# A nanobody against a YARHG domain-containing protein

The surface this nanobody covers is mostly helical, with a short loop running through it, and mixes charged side chains with aliphatic and aromatic ones. It belongs to a YARHG domain-containing protein from Sphingobacteriaceae. Every structure and binding outcome here is computed rather than measured.

Target: MRKLILLILMLCGFTTFAQKKTKDLNYYYYSAKQDPSFVAYLKAKKEFDDKKTDFRLPKSEEAVREIEQNRDKIMRNEKTYAEFLSKHGMKNAGEYSSLWFGQLTALKSFLKKNPEFSSLSAKERQDIIDKWYFSGEFK

Starting nanobody: EVQLVESGGGLVQPGGSLTLSCAASGFTFSSDNMAWYRQAPGKKRELVAFIRKSGITYYMDSVKGRFTISRDNAKNSVYLQMNSLRAEDTAVYYCAAEIMYIGFLSWGQGTLVTVSS

Predicted structure:
Amino acid sequence: MRKLILLILMLCGFTTFAQKKTKDLNYYYYSAKQDPSFVAYLKAKKEFDDKKTDFRLPKSEEAVREIEQNRDKIMRNEKTYAEFLSKHGMKNAGEYSSLWFGQLTALKSFLKKNPEFSSLSAKERQDIIDKWYFSGEFK
Amino acid sequence: EVQLVESGGGLVQPGGSLTLSCAASGFTFSSDNMAWYRQAPGKKRELVAFIRKSGITYYMDSVKGRFTISRDNAKNSVYLQMNSLRAEDTAVYYCAAEIMYIGFLSWGQGTLVTVSS
């Protein structure tokens, strides 16, 4: 199944499986930082964001259309994504794909351990992640 | 034919101001969030300012209060107003578009900002 798309949909408001929120947003904001898996996610996201600038991403409209139309196949796992990127000219595509899926795997792990956080709206989850990430207050 | 074209760089004295512009073309469907990055000589590119599709903005600490990122979605354009410029702001500035859920990030060719007395 579309695990990457499901993870993005969980962040973007896929609410069919969300649990009812029981606490205010400040509770989730401060409790997220206390979970080592959340901090691991922020660190993995920072590593990806820092290193992605070393890569030449596909600029062709063909590459964009291909992934939009075949997202489930291309984004299935680290290998299939690396193959797509390499096909479109990326050097060291395996490293890029490993970094991308590394941060997504960390996020998935945190969300699986924290079903109440997962029940927040996509906007609420993204706001909490953004505030911690851009504050830089994670090791 | 996805393109980002930066402009507005130049030579400016410390304390001066510049406005950088970025025109996006071929790509209204691919822009979700926009950013300005910079690369100083001998350093890696670093994020300077980030603006979400919603208009929410974030800045690196060293530019907070001095730089303002803004966007005009009707014109597919993003801007960086730079005030109170310092020598350490000297860099090539790059506009970037981020397709968040699929991981693409497009770069322009950059525009040079030199802050020198």
């Amino acid at each position: 199944m579309r695990k990457l798309i499901l993870l993005i949909l969980m962040l973007c408001g896929f609410t069919t499986f969300a649990q009812k929120k029981t606490k205010d947003l400040n509770y989730y904001y401060y409790s997220a930082k206390q979970d080592p898996s959340f901090v691991a996610y922020l660190k993995a996201k920072k590593e990806f964001d820092d290193k992605k600038t070393d890569f030449r991403l596909p600029k062709s409209e063909e590459a964009v259309r291909e992934i939009e139309q075949n997202r489930d196949k291309i984004m299935r796992n680290e290998k299939t994504y690396a193959e797509f990127l390499s096909k479109h000219g990326m050097k060291n595509a395996g490293e890029y794909s490993s970094l991308w899926f590394g941060q997504l795997t960390a996020l998935k792990s945190f969300l699986k351990k924290n079903p109440e956080f997962s029940s927040l709206s996509a906007k609420e989850r993204q706001d909490i992640i953004d505030k911690w990430y851009f504050s830089g207050e994670f090791k | 034919e996805v393109q980002l074209v930066e402009s507005g760089g130049g030579l400016v004295q410390p304390g001066g101001s510049l406005t950088l512009s970025c025109a996006a073309s071929g790509f209204t469907f691919s822009s979700d969030n926009m950013a300005w990055y910079r690369q100083a000589p001998g350093k890696k590119r670093e994020l300077v300012a980030f603006i979400r599709k919603s208009g929410i903005t974030y800045y690196m600490d060293s530019v907070k209060g001095r730089f303002t990122i803004s966007r005009d979605n009707a014109k597919n354009s993003v801007y960086l107003q730079m005030n109170s410029l310092r020598a350490e702001d000297t860099a090539v500035y790059y506009c970037a578009a981020e397709i968040m859920y699929i991981g693409f990030l497009s770069w322009g060719q950059g525009t040079l900002v030199t802050v020198s007395s």

Numbering runs sequentially along each chain, without an antibody scheme. Mutations are always in the binder, and the residues they contact are the target's. Each mutant is built on and compared with the baseline, the best design so far.

1. We begin in CDR2 with tyrosine 58 to phenylalanine. The tyrosine rests against the target's Asp130 and Phe134. The mutation makes predicted binding essentially no different, so it is not kept. Phenylalanine retains both contacts, suggesting that the ring does the packing and the hydroxyl adds little.

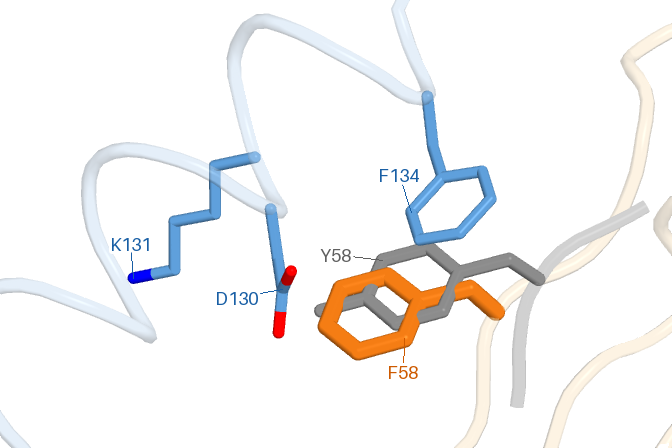
Tyrosine 58 (gray) to phenylalanine (orange), with target residues Asp130, Lys131 and Phe134 (blue). Each close-up shows one of several predicted models, with close polar atoms joined by dashes; the text goes by what most predictions agree on, which may be fewer bonds.

2. This mutant pairs glycine 26 to phenylalanine in CDR1 with phenylalanine 104 to aspartate in CDR3. The old residues only graze Glu61 and Leu57, respectively. The computed verdict is a large loss. No reliable pose emerges to explain it. A carboxylate near the target's leucine may be costly, but so may the added bulk at 26.

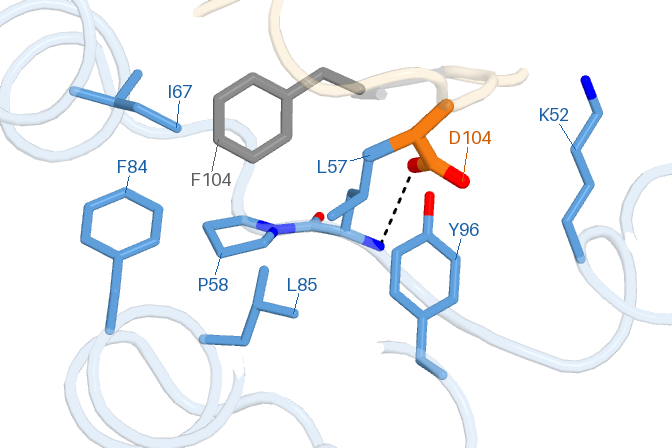
Phenylalanine 104 to aspartate, with target Leu57, Ile67, Phe84, Leu85 and Tyr96.

3. Next come arginine 52 to threonine and tyrosine 58 to glutamate. The arginine lies against Gln126 and forms a salt bridge with Asp130, while the tyrosine covers Asp130 and Phe134. As I read the prediction, the pair is a heavy loss for binding. The nanobody cannot be placed with confidence. I suspect that removing a positive charge and adding a negative one beside the target's Asp130 spoils this patch.

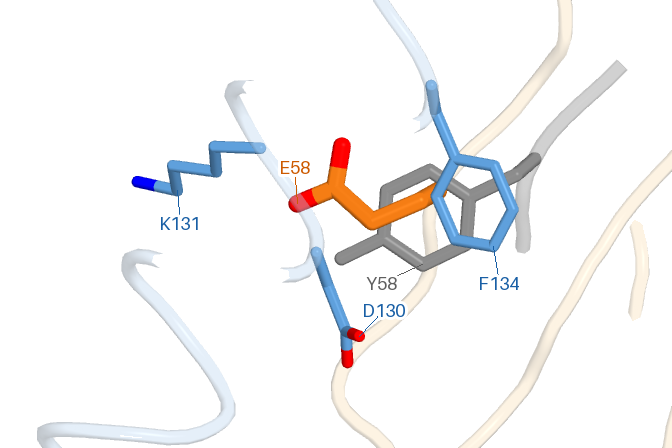
Tyrosine 58 to glutamate, beside target Asp130, Lys131 and Phe134.

4. Here we have tyrosine 58 to tryptophan, on that same patch, and glycine 103 to serine in CDR3. The glycine lightly brushes Leu57, Tyr81, Tyr96 and Trp100. Put simply, this binder is expected to stick far less tightly. Both residues grow and either could crowd the interface, but without a trustworthy pose I cannot assign the cause.

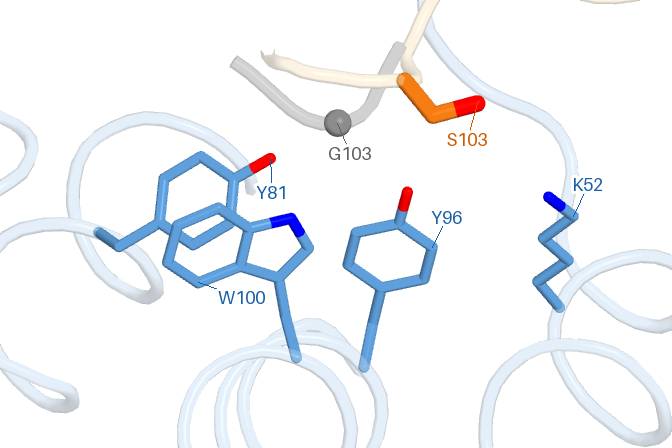
Glycine 103 to serine, with target Lys52, Tyr81, Tyr96 and Trp100.

5. Isoleucine 102 to tyrosine comes with glycine 103 to lysine. Both old residues skim Tyr81 and Trp100, and the isoleucine also just reaches Ile67. In this mutant, modelled recognition of the target is poorer than in the baseline. Tyr102 meets Ile67 and makes a backbone hydrogen bond to Tyr81, while Lys103 lies on Trp100. Putting a charge among aromatic rings may cost more than these contacts return.

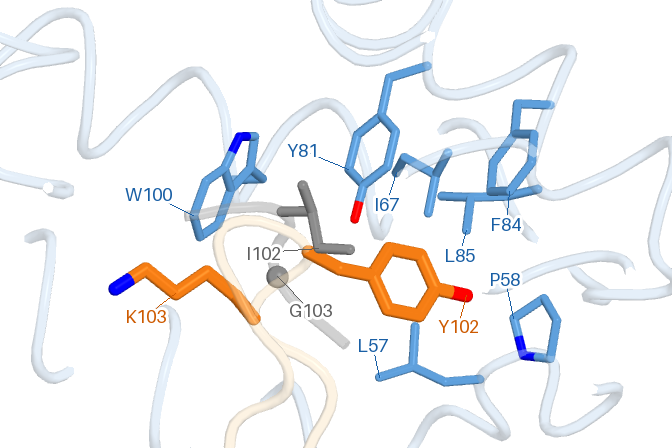
Isoleucine 102 to tyrosine and glycine 103 to lysine, with target Ile67, Tyr81 and Trp100.

6. Isoleucine 102 to arginine is paired with leucine 105 to glycine. The isoleucine is loosely engaged, and the leucine leans on the target's Lys52. Together they leave predicted binding about the same, and the starting design remains the baseline. Arg102 gains packing against Ile67 and Glu68, a salt bridge with Glu68 and a backbone hydrogen bond to Tyr81, while Gly105 gives up Lys52. A gain and a loss may be cancelling.

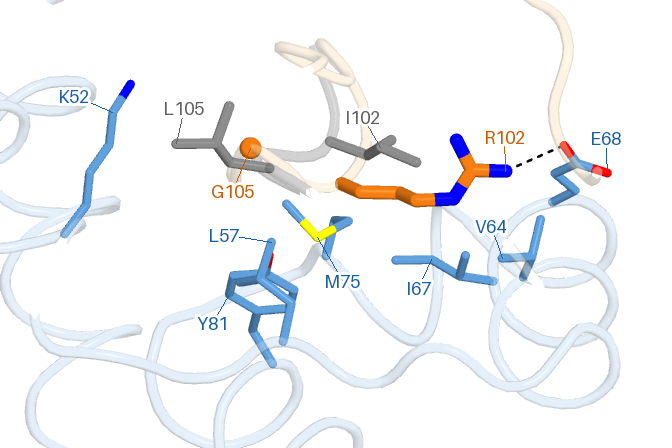
Isoleucine 102 to arginine and leucine 105 to glycine, with target Lys52, Ile67, Glu68 and Tyr81.

7. Now take tyrosine 101 to arginine and isoleucine 102 to phenylalanine. The tyrosine sits against Arg71, and the isoleucine grazes Ile67, Tyr81 and Trp100. The predicted verdict is a gain, making this the baseline. Arg101 forms a salt bridge with Glu68 and a backbone hydrogen bond to Arg71. Phe102 spreads over Ile67, Glu68 and Arg71, and both it and Gly103 make backbone hydrogen bonds to Tyr81. CDR3 seems better seated against the helices, though neither mutation can be credited alone.

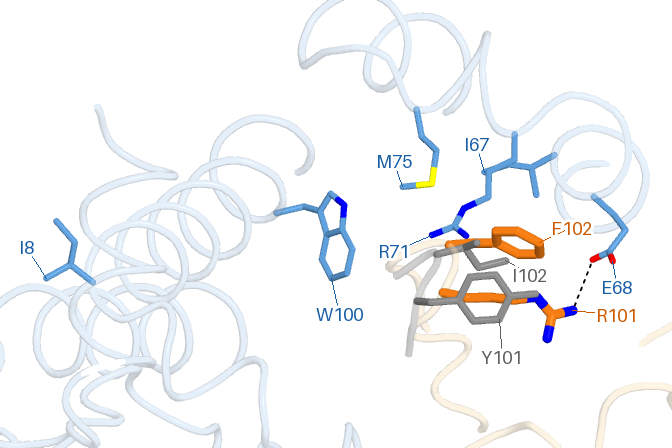
Tyrosine 101 to arginine and isoleucine 102 to phenylalanine, with target Ile67, Glu68 and Arg71.

8. This mutant carries isoleucine 56 to aspartate in CDR2 and phenylalanine 104 to lysine. The isoleucine hardly reaches Lys123 and Asp127, whereas the phenylalanine now presses on Leu57 and Val64. To my eye, the prediction shows a severe loss for binding. There is no dependable pose, but again a charge replaces a hydrophobic residue at 104, and the new aspartate could also repel the target's Asp127.

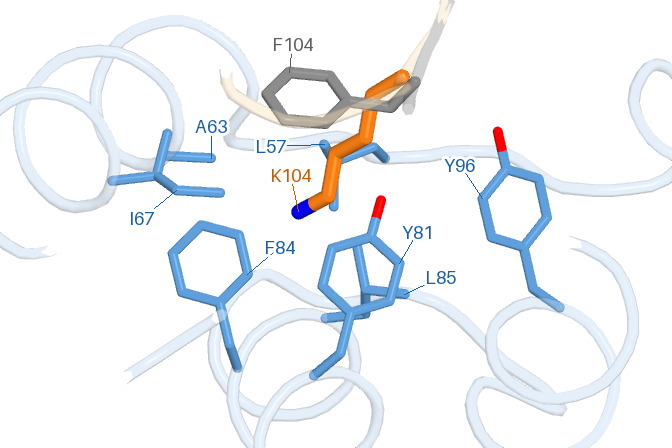
Phenylalanine 104 to lysine, laid onto the earlier design's pose, with target Leu57, Phe84, Leu85 and Tyr96.

9. Arginine 101 to glycine and phenylalanine 102 to isoleucine replace the Glu68 salt bridge partner and the ring covering Ile67, Glu68 and Arg71. In short, the binder is predicted to stick much as before, and the baseline stands. Ile102 keeps Ile67 and the bond to Tyr81. The binder's Met100 now meets Glu68 and Arg71, and its Ile99 meets Val64, so neighbouring residues may be compensating.

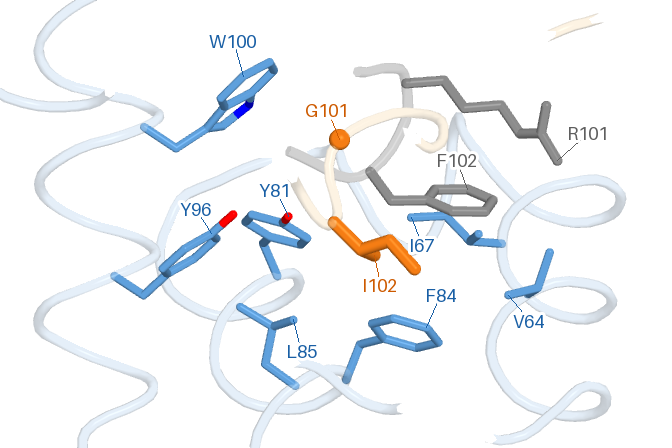
Arginine 101 to glycine and phenylalanine 102 to isoleucine, the old binder laid onto the new pose, with target Val64, Ile67 and Tyr81.

10. Phenylalanine 104 to leucine is made alone, replacing the ring that contacts Leu57 and Val64. Computed recognition of the target improves over the baseline, and the leucine is carried forward. It keeps Val64 but no longer bears on Leu57, so the contacts do not explain the gain. Perhaps a smaller side chain that is still hydrophobic fits this nonpolar site more easily.

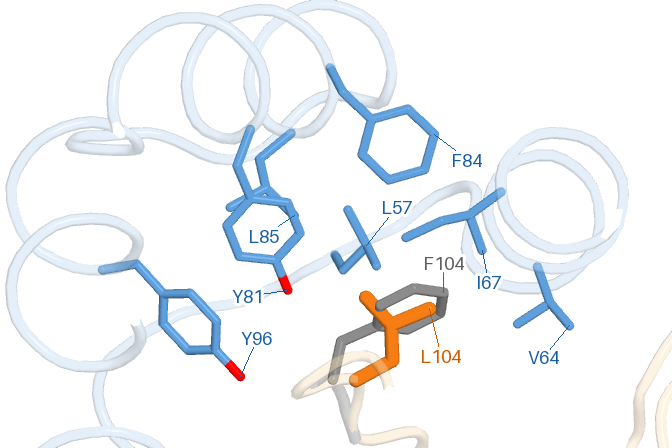
Phenylalanine 104 to leucine, with target Leu57, Val64, Phe84 and Leu85.

11. Next are glycine 103 to isoleucine and leucine 105 to isoleucine. The glycine now makes backbone hydrogen bonds to Tyr81 and Tyr96, and the leucine rests on Lys52. The pair makes predicted binding weaker. Those contacts survive, and Ile103 adds Ile67, Met75 and Tyr81. However, the binder's Phe102 trades Ile67 and Glu68 for Trp100, and its Arg101 loses the salt bridge. Bulk at 103 probably displaces its neighbours.

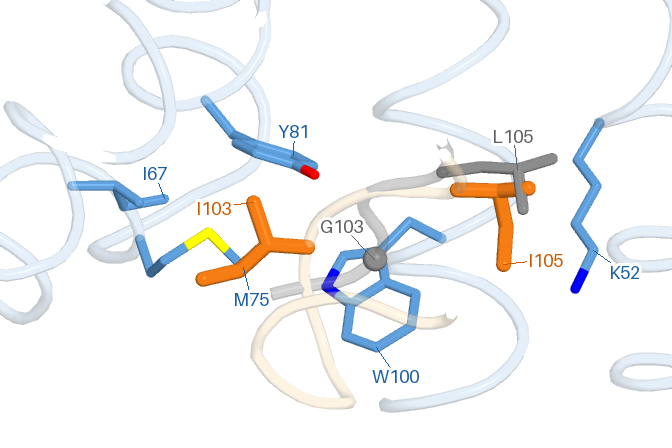
Glycine 103 and leucine 105 each to isoleucine, with target Lys52, Ile67, Met75 and Tyr81.

12. Arginine 52 to glutamine accompanies leucine 104 to lysine. The arginine engages Gln126 and Asp130, and the leucine touches Val64. The modelled verdict is a large loss. No convincing pose is found. Either the missing charge opposite the target's Asp130 or a lysine in nonpolar surroundings could be responsible.

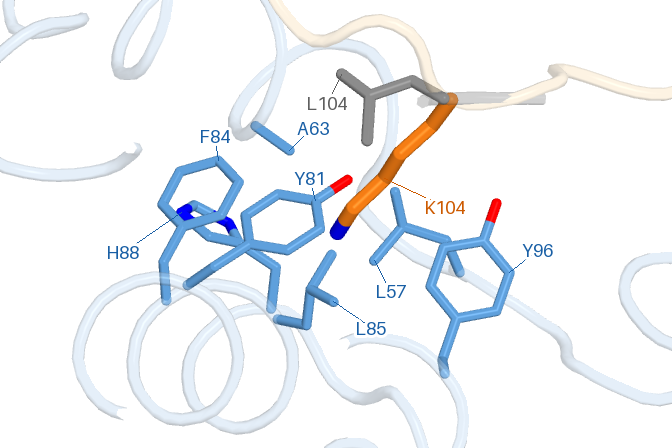
Leucine 104 to lysine, laid onto the earlier design's pose, with target Leu57, Phe84, Leu85 and Tyr96.

13. This mutant combines phenylalanine 102 to tyrosine with leucine 105 to isoleucine. The ring covers Ile67, Glu68 and Arg71, and the leucine contacts Lys52. As I see it, this is a predicted gain for binding, and both mutations join the baseline. Each position keeps its partners, while the binder's Leu104 picks up Leu57 and its Arg45 comes near the like-charged Arg56. Subtly better packing is plausible, but the contacts do not say which mutation matters.

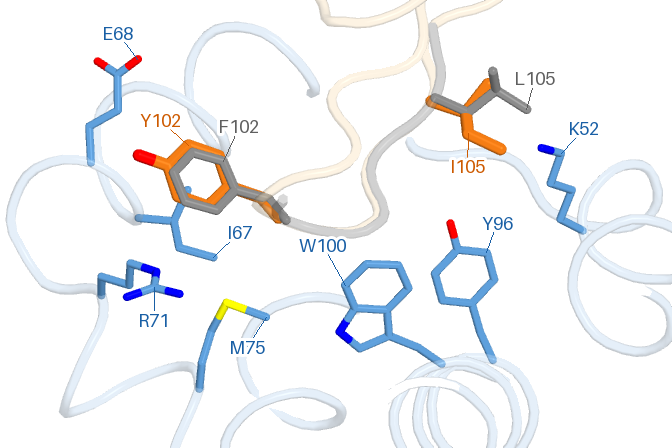
Phenylalanine 102 to tyrosine and leucine 105 to isoleucine, with target Lys52, Ile67, Glu68 and Arg71.

14. Arginine 101 to tryptophan comes with glycine 103 to lysine. The arginine pairs with Glu68, and the glycine bonds to Tyr81 and Tyr96. Put simply, the binder is predicted to hold far less tightly. Trp101 only brushes Arg71 and Met75. Lys103 lies on Trp100 and keeps the Tyr96 bond but loses Tyr81, and the binder's Leu104 leaves Val64. The two bulky residues seem to unseat the loop.

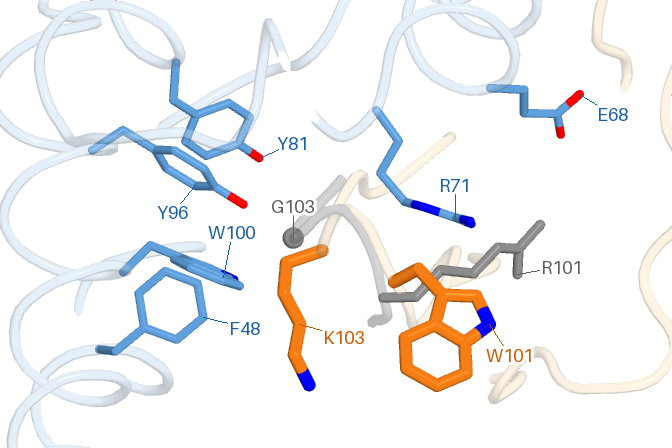
Arginine 101 to tryptophan and glycine 103 to lysine, with target Glu68, Arg71, Tyr96 and Trp100.

15. Isoleucine 99 to leucine changes a CDR3 residue resting on Val64. Predicted recognition is about equal to that of the baseline, which stays. Leucine makes the same contact, so either shape seems to serve. The binder's Arg101 loses its bridge to Glu68 at no evident cost, which suggests that the bridge is dispensable.

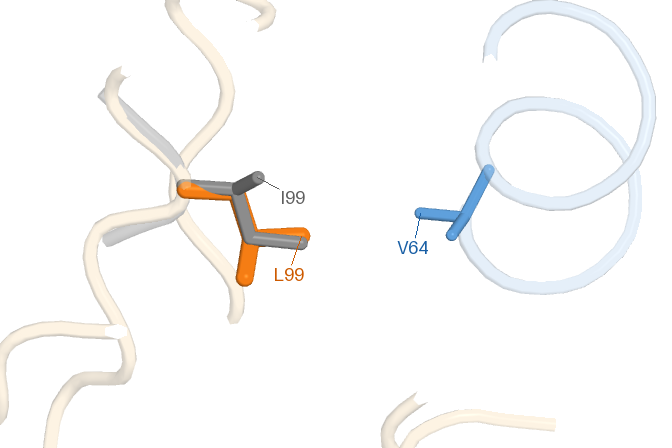
Isoleucine 99 to leucine, beside target Val64.

16. Phenylalanine 27 to lysine in CDR1 is paired with glycine 103 to threonine. The ring lies on Glu61, and the glycine bonds to Tyr81 and Tyr96. The mutations make computed binding much weaker. Lys27 finds no stable partner, despite the target's glutamate. Thr103 meets Phe48 and Trp100 and keeps the Tyr96 bond but loses Tyr81, while the binder's Arg101, Leu104 and Ser106 all lose contacts. A side chain at 103 may again disturb the loop, though losing Phe27 could contribute.

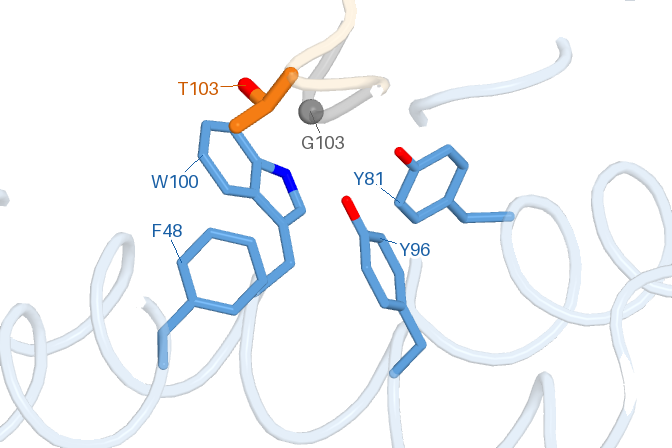
Glycine 103 to threonine, with target Phe48, Tyr81, Tyr96 and Trp100.

The best design is mutant 13, which has a confidently modelled interface and is predicted to bind far better than the start. It carries tyrosine 101 to arginine, isoleucine 102 to tyrosine, phenylalanine 104 to leucine and leucine 105 to isoleucine.

Final nanobody: EVQLVESGGGLVQPGGSLTLSCAASGFTFSSDNMAWYRQAPGKKRELVAFIRKSGITYYMDSVKGRFTISRDNAKNSVYLQMNSLRAEDTAVYYCAAEIMRYGLISWGQGTLVTVSS

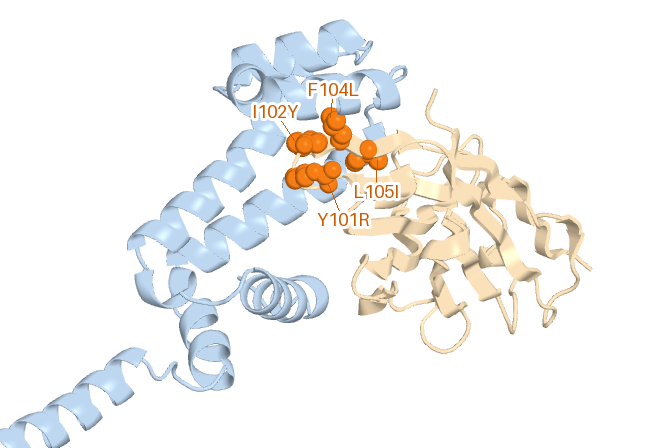
The final complex, with the target pale blue, the binder pale orange and the side chains that differ from the start as orange spheres.

For this target, the predictions favor a CDR3 fitted closely against the helices. That means an aromatic ring at 102 over Ile67, Glu68 and Arg71, glycine at 103 bonding to Tyr81 and Tyr96, and aliphatic residues at 99 and 105 against Val64 and Lys52. Leucine at 104, beside Leu57 and Val64, is the only gain traced to a single mutation. Arginine at 101 complements Glu68 but appears replaceable.

Outside CDR3, the predictions favor keeping the binder's Arg52 opposite Asp130, its Phe27 on Glu61, and tyrosine or phenylalanine at 58 on Phe134. The framework's Tyr37, Lys44, Arg45 and Trp107 cover the target around Thr53 and Asp54, though no mutant tests them. The changes to avoid are a charge at 104, any side chain at 103 and removal of the binder's Arg52. Each always accompanies a predicted loss, although always alongside a second mutation.